The target is dihydrofolate reductase.

Target sequence: MITLIACVEMNDGIGDAEGNLLFNYPKDMQHFKSITTGKVVVMGRKTWESLPKKPLPKRKNYVLTTDTSYDAIGAKVVHDIDEILELAKSHDVYIIGGGEVYYQFMEHADKLILTHVHHIDFNARVFFPKVEVREWKLVKATKHEADDKHEHPFTFAFYERKKD

Starting minibinder sequence: MILSEKEIDDFLSKVFKGPLAKKHKKAVKKYLTKEEISILGNAAEDKEMVDDGLEVLYKFADLAGPGNAQAVANIKIALLSAIQ

Predicted complex (target, then binder):
């Protein structure tokens, strides 16, 4: 099972020019943690290097990179998407970024878990892949209002790939 | 349900405000049929139709191009607000 999990702004931006996340929302961080704990997480090198603590605790961490000499202490380094596709036949695999890794896995994904922040961020420079609306069904969504720690309203949205 | 012209105009006026409202309303009517705009309007009031509304929204986004990103965002907010 392959799931892409991301936080996107209204134009599907996920990061700024430096590769930083656009939003630091505690409820989104807890949502991410509650979904991915006990599971496999797969990320690119830049996302791995951006983690404040590595590896992500209580999760099997994988780093996908073409750099055959790359070493990620606490993670398994893989160089071929096919290793992850094979692993996904028997495990719940979550793709957690960045932009290039989302693009590589979109056609293989069974589910999308997207946090839609109700804001256009003009600093966005890295974008989530196009979600083909004929391929994806919104099956669950929960809206949260803005508060002291969440500048904009946001929606946790769950999508499943249409079989027909 | 196909909305009346008045119901469509009411929906578009609710979604688009300020100095660009006329431009955005015109863009929606240029690229979408009455039936498609009715889907957006119904989806903004009925959480059971939000998936149908998102499908029409993404068609509008593709047809209208990046120059209409603000119009797309305004409609998306309206649809996602209907979820609760």
């Amino acid at each position: 099972m392959i799931t892409l999990i991301a936080c996107v702004e209204m134009n599907d931006g996920i990061g700024d020019a430096e590769g930083n996340l656009l939003f630091n929302y505690p409820k989104d961080m807890q949502h991410f943690k509650s979904i991915t704990t006990g599971k496999v997480v797969v990320m690119g090198r830049k996302t791995w290097e951006s983690l404040p603590k590595k590896p992500l605790p209580k999760r099997k961490n994988y780093v996908l990179t073409t750099d055959t000499s790359y070493d990620a202490i606490g993670a398994k380094v893989v160089h071929d998407i096919d290793e992850i596709l094979e692993l996904a036949k028997s495990h719940d695999v979550y793709i957690i970024g960045g932009g290039e890794v989302y693009y590589q896995f979109m056609e293989h994904a069974d589910k999308l878990i997207l946090t839609h922040v109700h804001h256009i961020d003009f600093n966005a420079r890295v974008f989530f892949p196009k979600v083909e609306v004929r391929e994806w069904k919104l099956v669950k969504a929960t809206k949260h209002e803005a508060d002291d720690k969440h500048e904009h309203p946001f929606t946790f949205a769950f999508y499943e790939r249409k079989k027909d | 349900m196909i909305l009346s012209e008045k119901e469509i105009d009411d929906f578009l006026s609710k979604v688009f405000k300020g100095p660009l409202a006329k431009k955005h309303k015109k863009a929606v009517k240029k690229y979408l049929t009455k039936e498609e705009i009715s889907i957006l309007g119904n989806a903004a009031e009925d959480k059971e139709m939000v998936d149908d509304g998102l499908e029409v929204l993404y068609k509008f986004a593709d047809l209208a191009g990046p120059g209409n990103a603000q119009a797309v965002a305004n409609i998306k907010i309206a649809l996602l607000s209907a979820i609760q």

Every structure here is computed, and each effect on binding is estimated from those models rather than measured.

## Step 1: K76W

With K76W, predicted affinity falls. In the binder's helix 5, K76 rests against target M10, hydrogen-bonds to its backbone and forms a salt bridge with target D12. Tryptophan is bulkier and has no charge to offer D12, which may explain the loss, though the variant cannot be placed reliably on the target. The starting design stays.

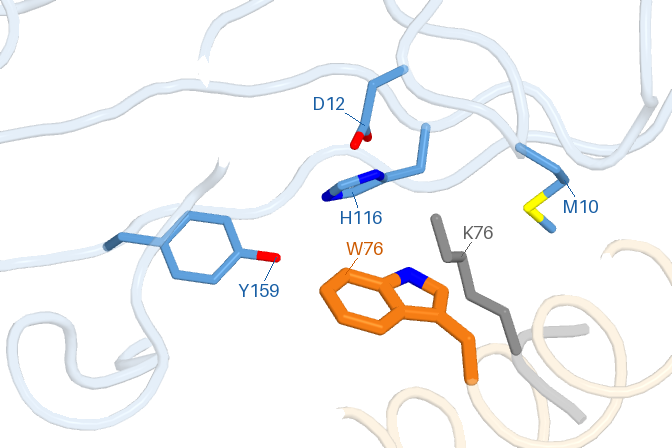
K76W near target M10, D12, H116 and Y159, with the old side chain gray, the new one orange and target residues blue. Dashes in these pictures mark polar contacts in a single prediction; the text counts only contacts that most of the models share.

## Step 2: L80K

L80K makes a poorer predicted binder and is dropped. The leucine, also in helix 5, lies against H116 on a target strand. The lysine variant has no dependable binding geometry, so its contacts are unknown, but a charge probably sits badly where a hydrophobic side chain was sheltered.

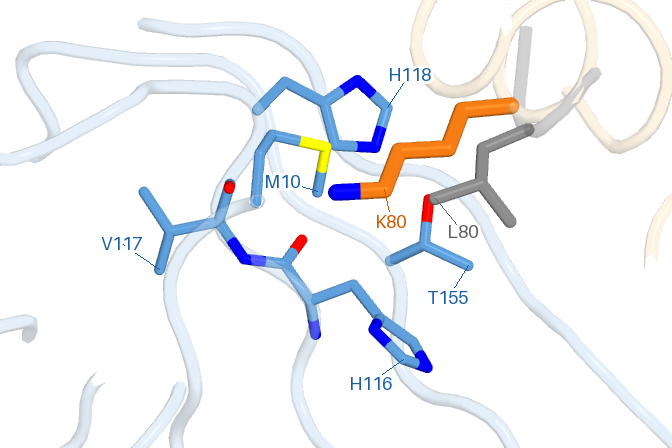
L80K laid onto the earlier design's pose, near target H116, H118 and T155.

## Step 3: L54Y

L54Y leaves predicted affinity about the same. In helix 4, the leucine touches target L138, whereas tyrosine meets target V133. Binder I83 gains contact with target K140, but the hydrogen bond from D51 to the target backbone and the salt bridge from D62 to target K130 disappear. These changes may offset each other, and L54 stays.

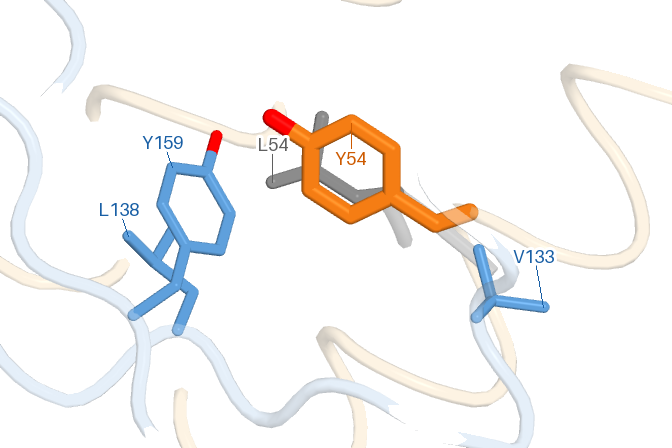
L54Y with target V133, L138 and Y159.

## Step 4: D51N

Predicted affinity rises sharply with D51N. Both side chains hydrogen-bond from helix 4 to the backbone of target L138, but aspartate leans on target K137 and asparagine on L138 itself. A neutral amide plausibly keeps the bond while costing less to pull out of water. This becomes the best design so far.

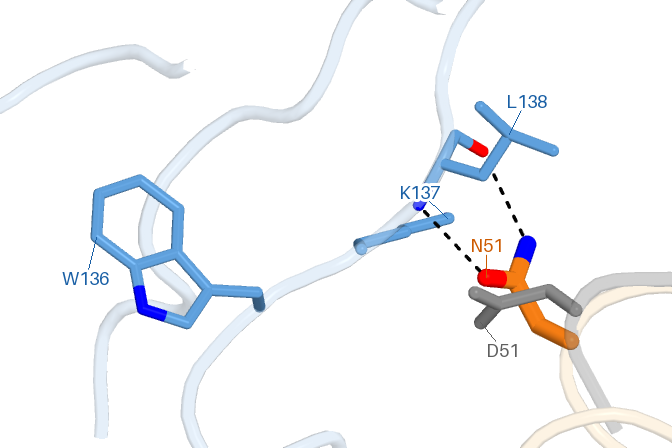
D51N with target W136, K137 and L138.

## Step 5: I83A

Adding I83A gives what is expected to be a much stronger binder, and the mutation is kept. Isoleucine, at the end of helix 5, presses on target A141, while alanine only grazes target L138 and A141. Nearby, binder L80 gains contact with target T155, and Q84 gains a hydrogen bond to the backbone of target K143. Removing a β-branched side chain, one that forks next to the backbone, may let the helix settle better.

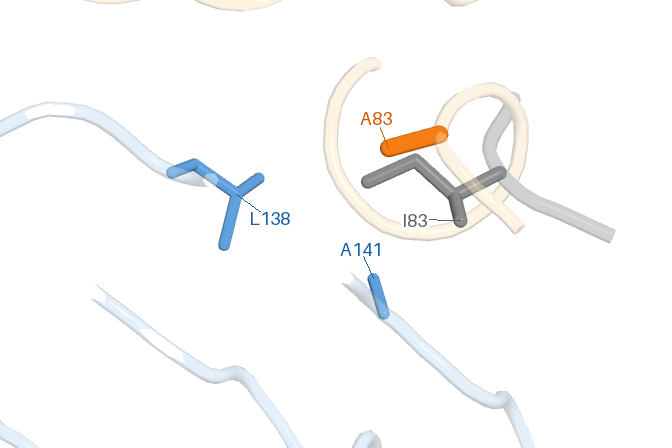
I83A with target L138 and A141.

## Step 6: Y58Q + S81D

Y58Q + S81D yields a better predicted binder, now the best design so far. In helix 4, glutamine keeps the tyrosine's contact with target V133. In helix 5, aspartate replaces the serine's hydrogen bond to target K143 with a salt bridge, and binder Q84 also comes to rest against K143. Binder V50 loses contact with target L138, and K76 its hydrogen bond to target M10. The new charge pair is a plausible contributor, but neither mutation is tested alone.

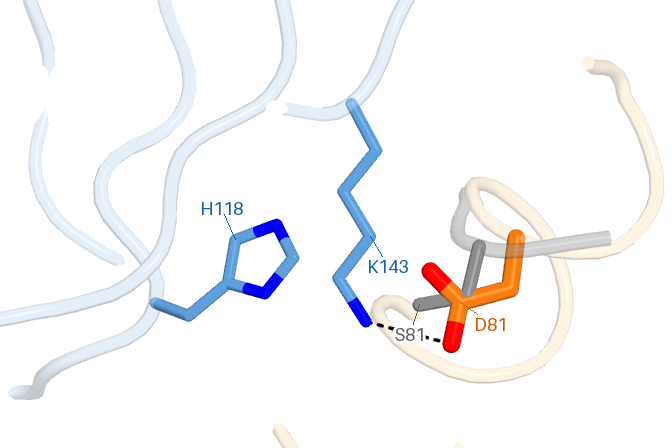
S81D with target H118 and K143.

## Step 7: I77L

I77L lowers predicted affinity, so isoleucine stays. Either residue reaches from helix 5 to target M10 and H118. Binder K76 gains a salt bridge with target D12, while D81 loses its close packing against target K143. The contacts do not clearly explain the result, though the site may prefer isoleucine's shape.

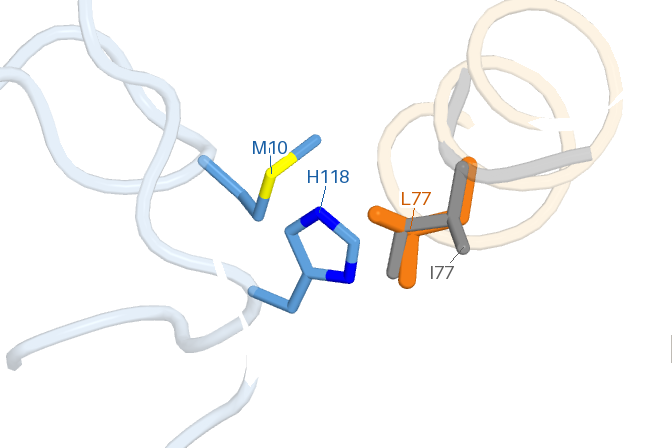
I77L with target M10 and H118.

## Step 8: E7Q

After E7Q, predicted affinity is essentially unchanged. This position is in the binder's helix 1, and neither side chain makes lasting contact with the target, so removing the charge presumably matters little. The mutation is not kept.

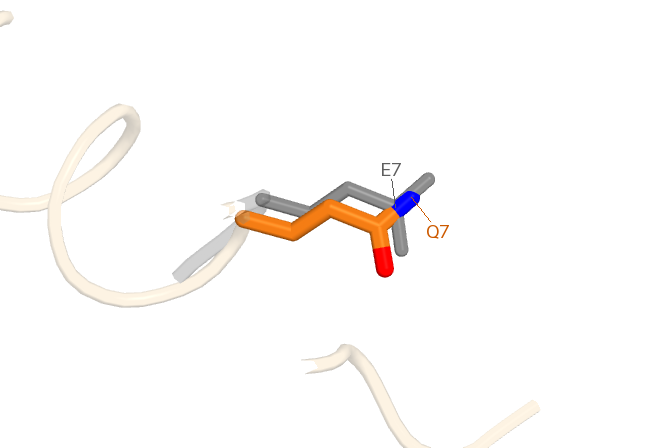
E7Q, with no target residue close enough to be drawn.

## Step 9: A83M

A83M is expected to bind about as well as the best design so far, which keeps its alanine. Methionine turns light contact into packing against target L138, V139 and A141. Binder Q84 also gains a hydrogen bond to the backbone of target A141 and touches T142. Extra contacts need not bring a benefit. Since a long side chain fits here, isoleucine's drawback was probably its branching more than its size.

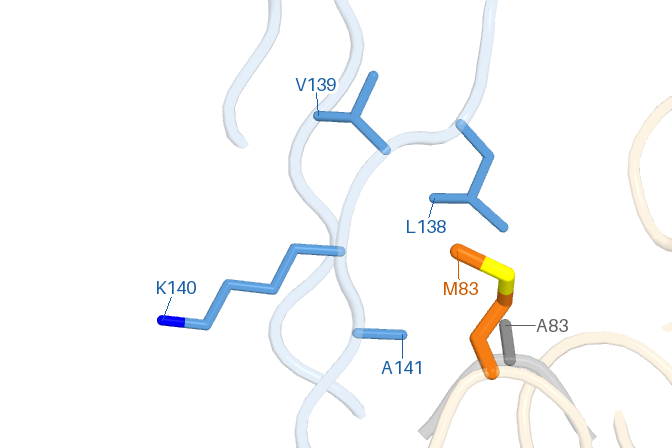
A83M with target L138, V139, K140 and A141.

## Step 10: K76N

With K76N, predicted affinity falls steeply, and the lysine is retained. Its long side chain lies along target M10, which the shorter asparagine scarcely reaches. Lost packing is a likely cause. Asparagine also cannot form the salt bridge to target D12 seen in some variants, although the best design so far lacks it too.

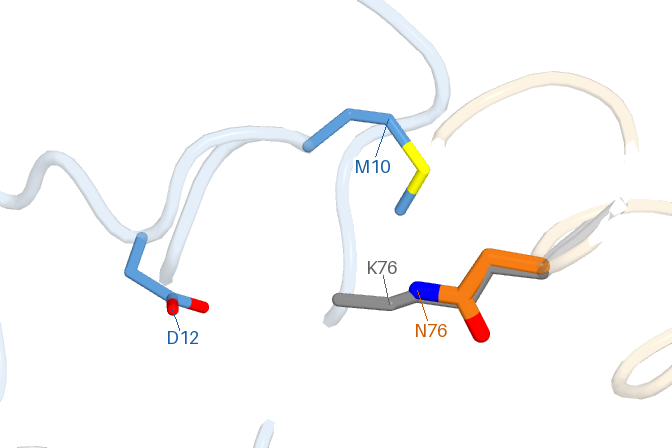
K76N with target M10 and D12.

## Step 11: Q58I

The Q58I variant is expected to be a weaker binder and is set aside. Isoleucine touches target V133, as glutamine does. Binder E55 also gains contact with V133, and K76 recovers its polar bonds to target M10 and D12. These gains leave the decline unexplained.

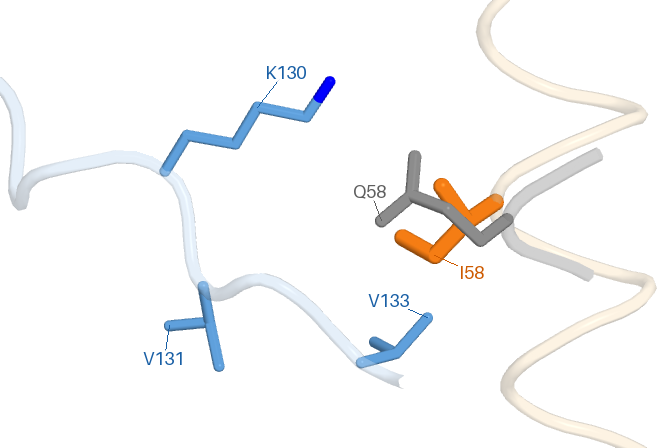
Q58I with target K130, V131 and V133.

## Step 12: L80F

L80F makes little difference to predicted affinity, so leucine remains. Phenylalanine keeps the contacts with target H116 and T155 and extends to L138, while binder D81 loses packing against target K143. The site seems to accept a larger hydrophobic residue without rewarding it.

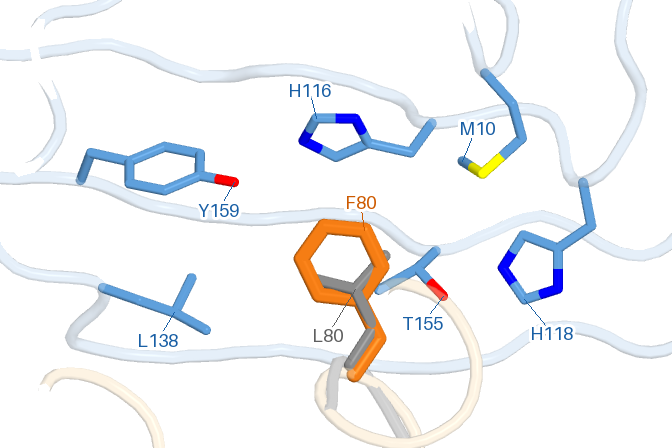
L80F with target residues including H116, L138 and T155.

## Step 13: Q70E + A83V

Q70E + A83V produces a far poorer predicted binder, and neither mutation is kept. In helix 5, glutamate retains the glutamine's contact with target I120 but puts a charge beside that hydrophobic residue. Valine presses on target K140 and A141, where alanine made little contact. Binder V50 and Q84 gain contacts with target L138 and T142, respectively. Valine is β-branched like the earlier isoleucine, but either mutation, or both, could be responsible.

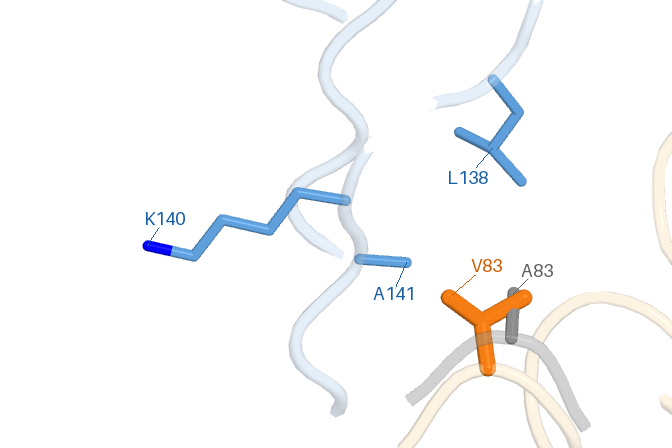
A83V with target L138, K140 and A141.

## Step 14: I77N

I77N causes a large fall in predicted affinity and is discarded. Asparagine still touches target H118 and adds a hydrogen bond to it, but gives up the isoleucine's contact with target M10. The polar bond apparently cannot make up for lost hydrophobic packing.

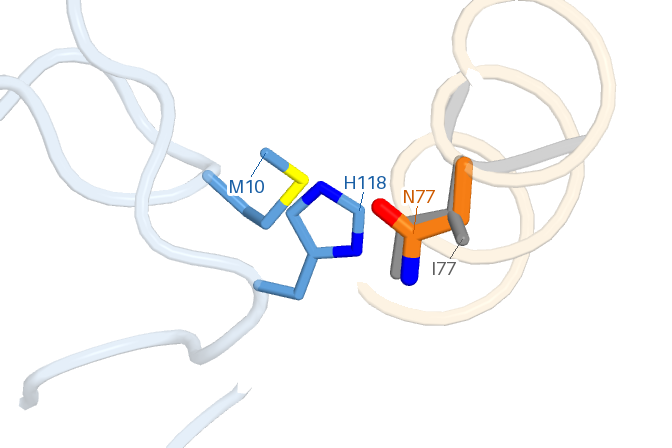
I77N with target M10 and H118.

## Step 15: E55Q

With E55Q, predicted affinity holds roughly steady, and glutamate stays. Its salt bridge from helix 4 to target K162 gives way to glancing contact with target V133 and K162, while binder K76 pairs with target D12. Either the original bridge contributes little or the new one compensates.

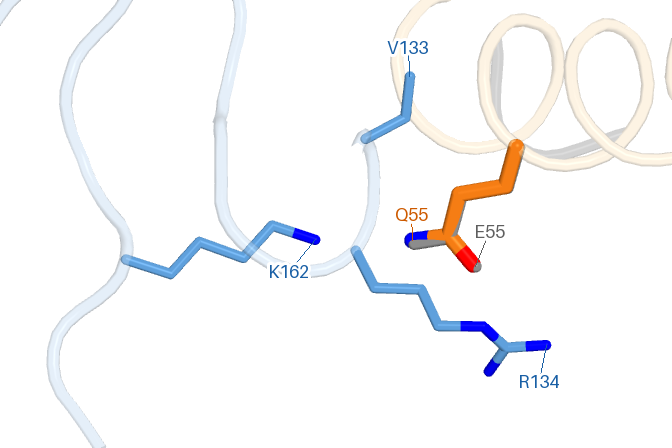
E55Q with target V133, R134 and K162.

## Step 16: I77M + L80E

I77M + L80E is expected to be a much weaker binder and is not adopted. Beforehand, I77 covers target M10 and H118, and L80 covers target H116 and T155. Afterwards, the binder's placement is too uncertain to read contacts from. Poor tolerance of charge at position 80 would agree with L80K, but the methionine's share cannot be separated.

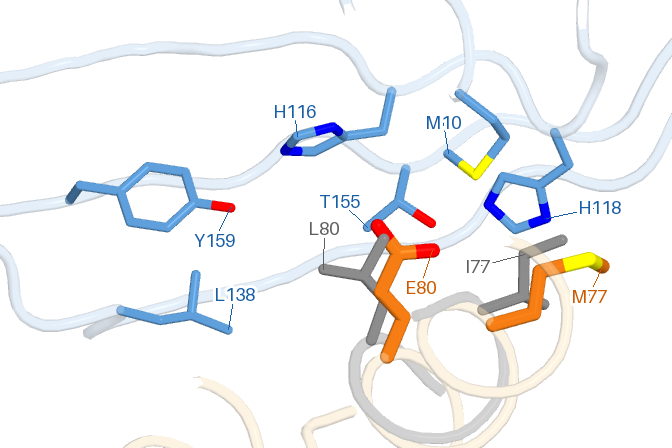
I77M + L80E laid onto the earlier design's pose, near target M10, H116, H118 and T155.

## What the target wants

The best design overall carries D51N + Y58Q + S81D + I83A. Its interface is modelled with confidence, and its predicted affinity is far above that of the start.

Final sequence: MILSEKEIDDFLSKVFKGPLAKKHKKAVKKYLTKEEISILGNAAEDKEMVNDGLEVLQKFADLAGPGNAQAVANIKIALLDAAQ

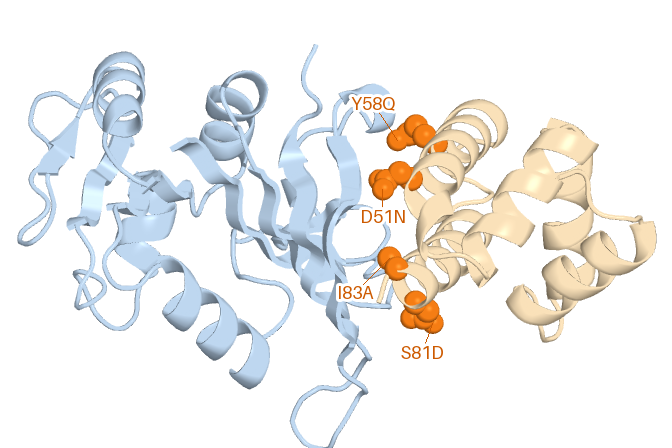
The final complex, with the target pale blue, the binder pale orange and the side chains that differ from the start as orange spheres.

Binder helices 4 and 5 carry the interface. On helix 5, the predictions favor lysine at 76 and isoleucine at 77 against target M10, and a hydrophobic leucine or phenylalanine at 80 against target H116 and T155. Position 83 does best without β-branching, and alanine is enough.

On helix 4, they favor neutral asparagine at 51, bonded to the backbone of target L138. Glutamine at 58, beside target V133, is favored jointly with helix 5's aspartate at 81, which pairs with target K143.

The predictions argue against charge at 80, tryptophan or asparagine at 76, isoleucine at 58, and asparagine or even leucine at 77. Added contacts alone, as with methionine at 83, do not reliably raise predicted affinity.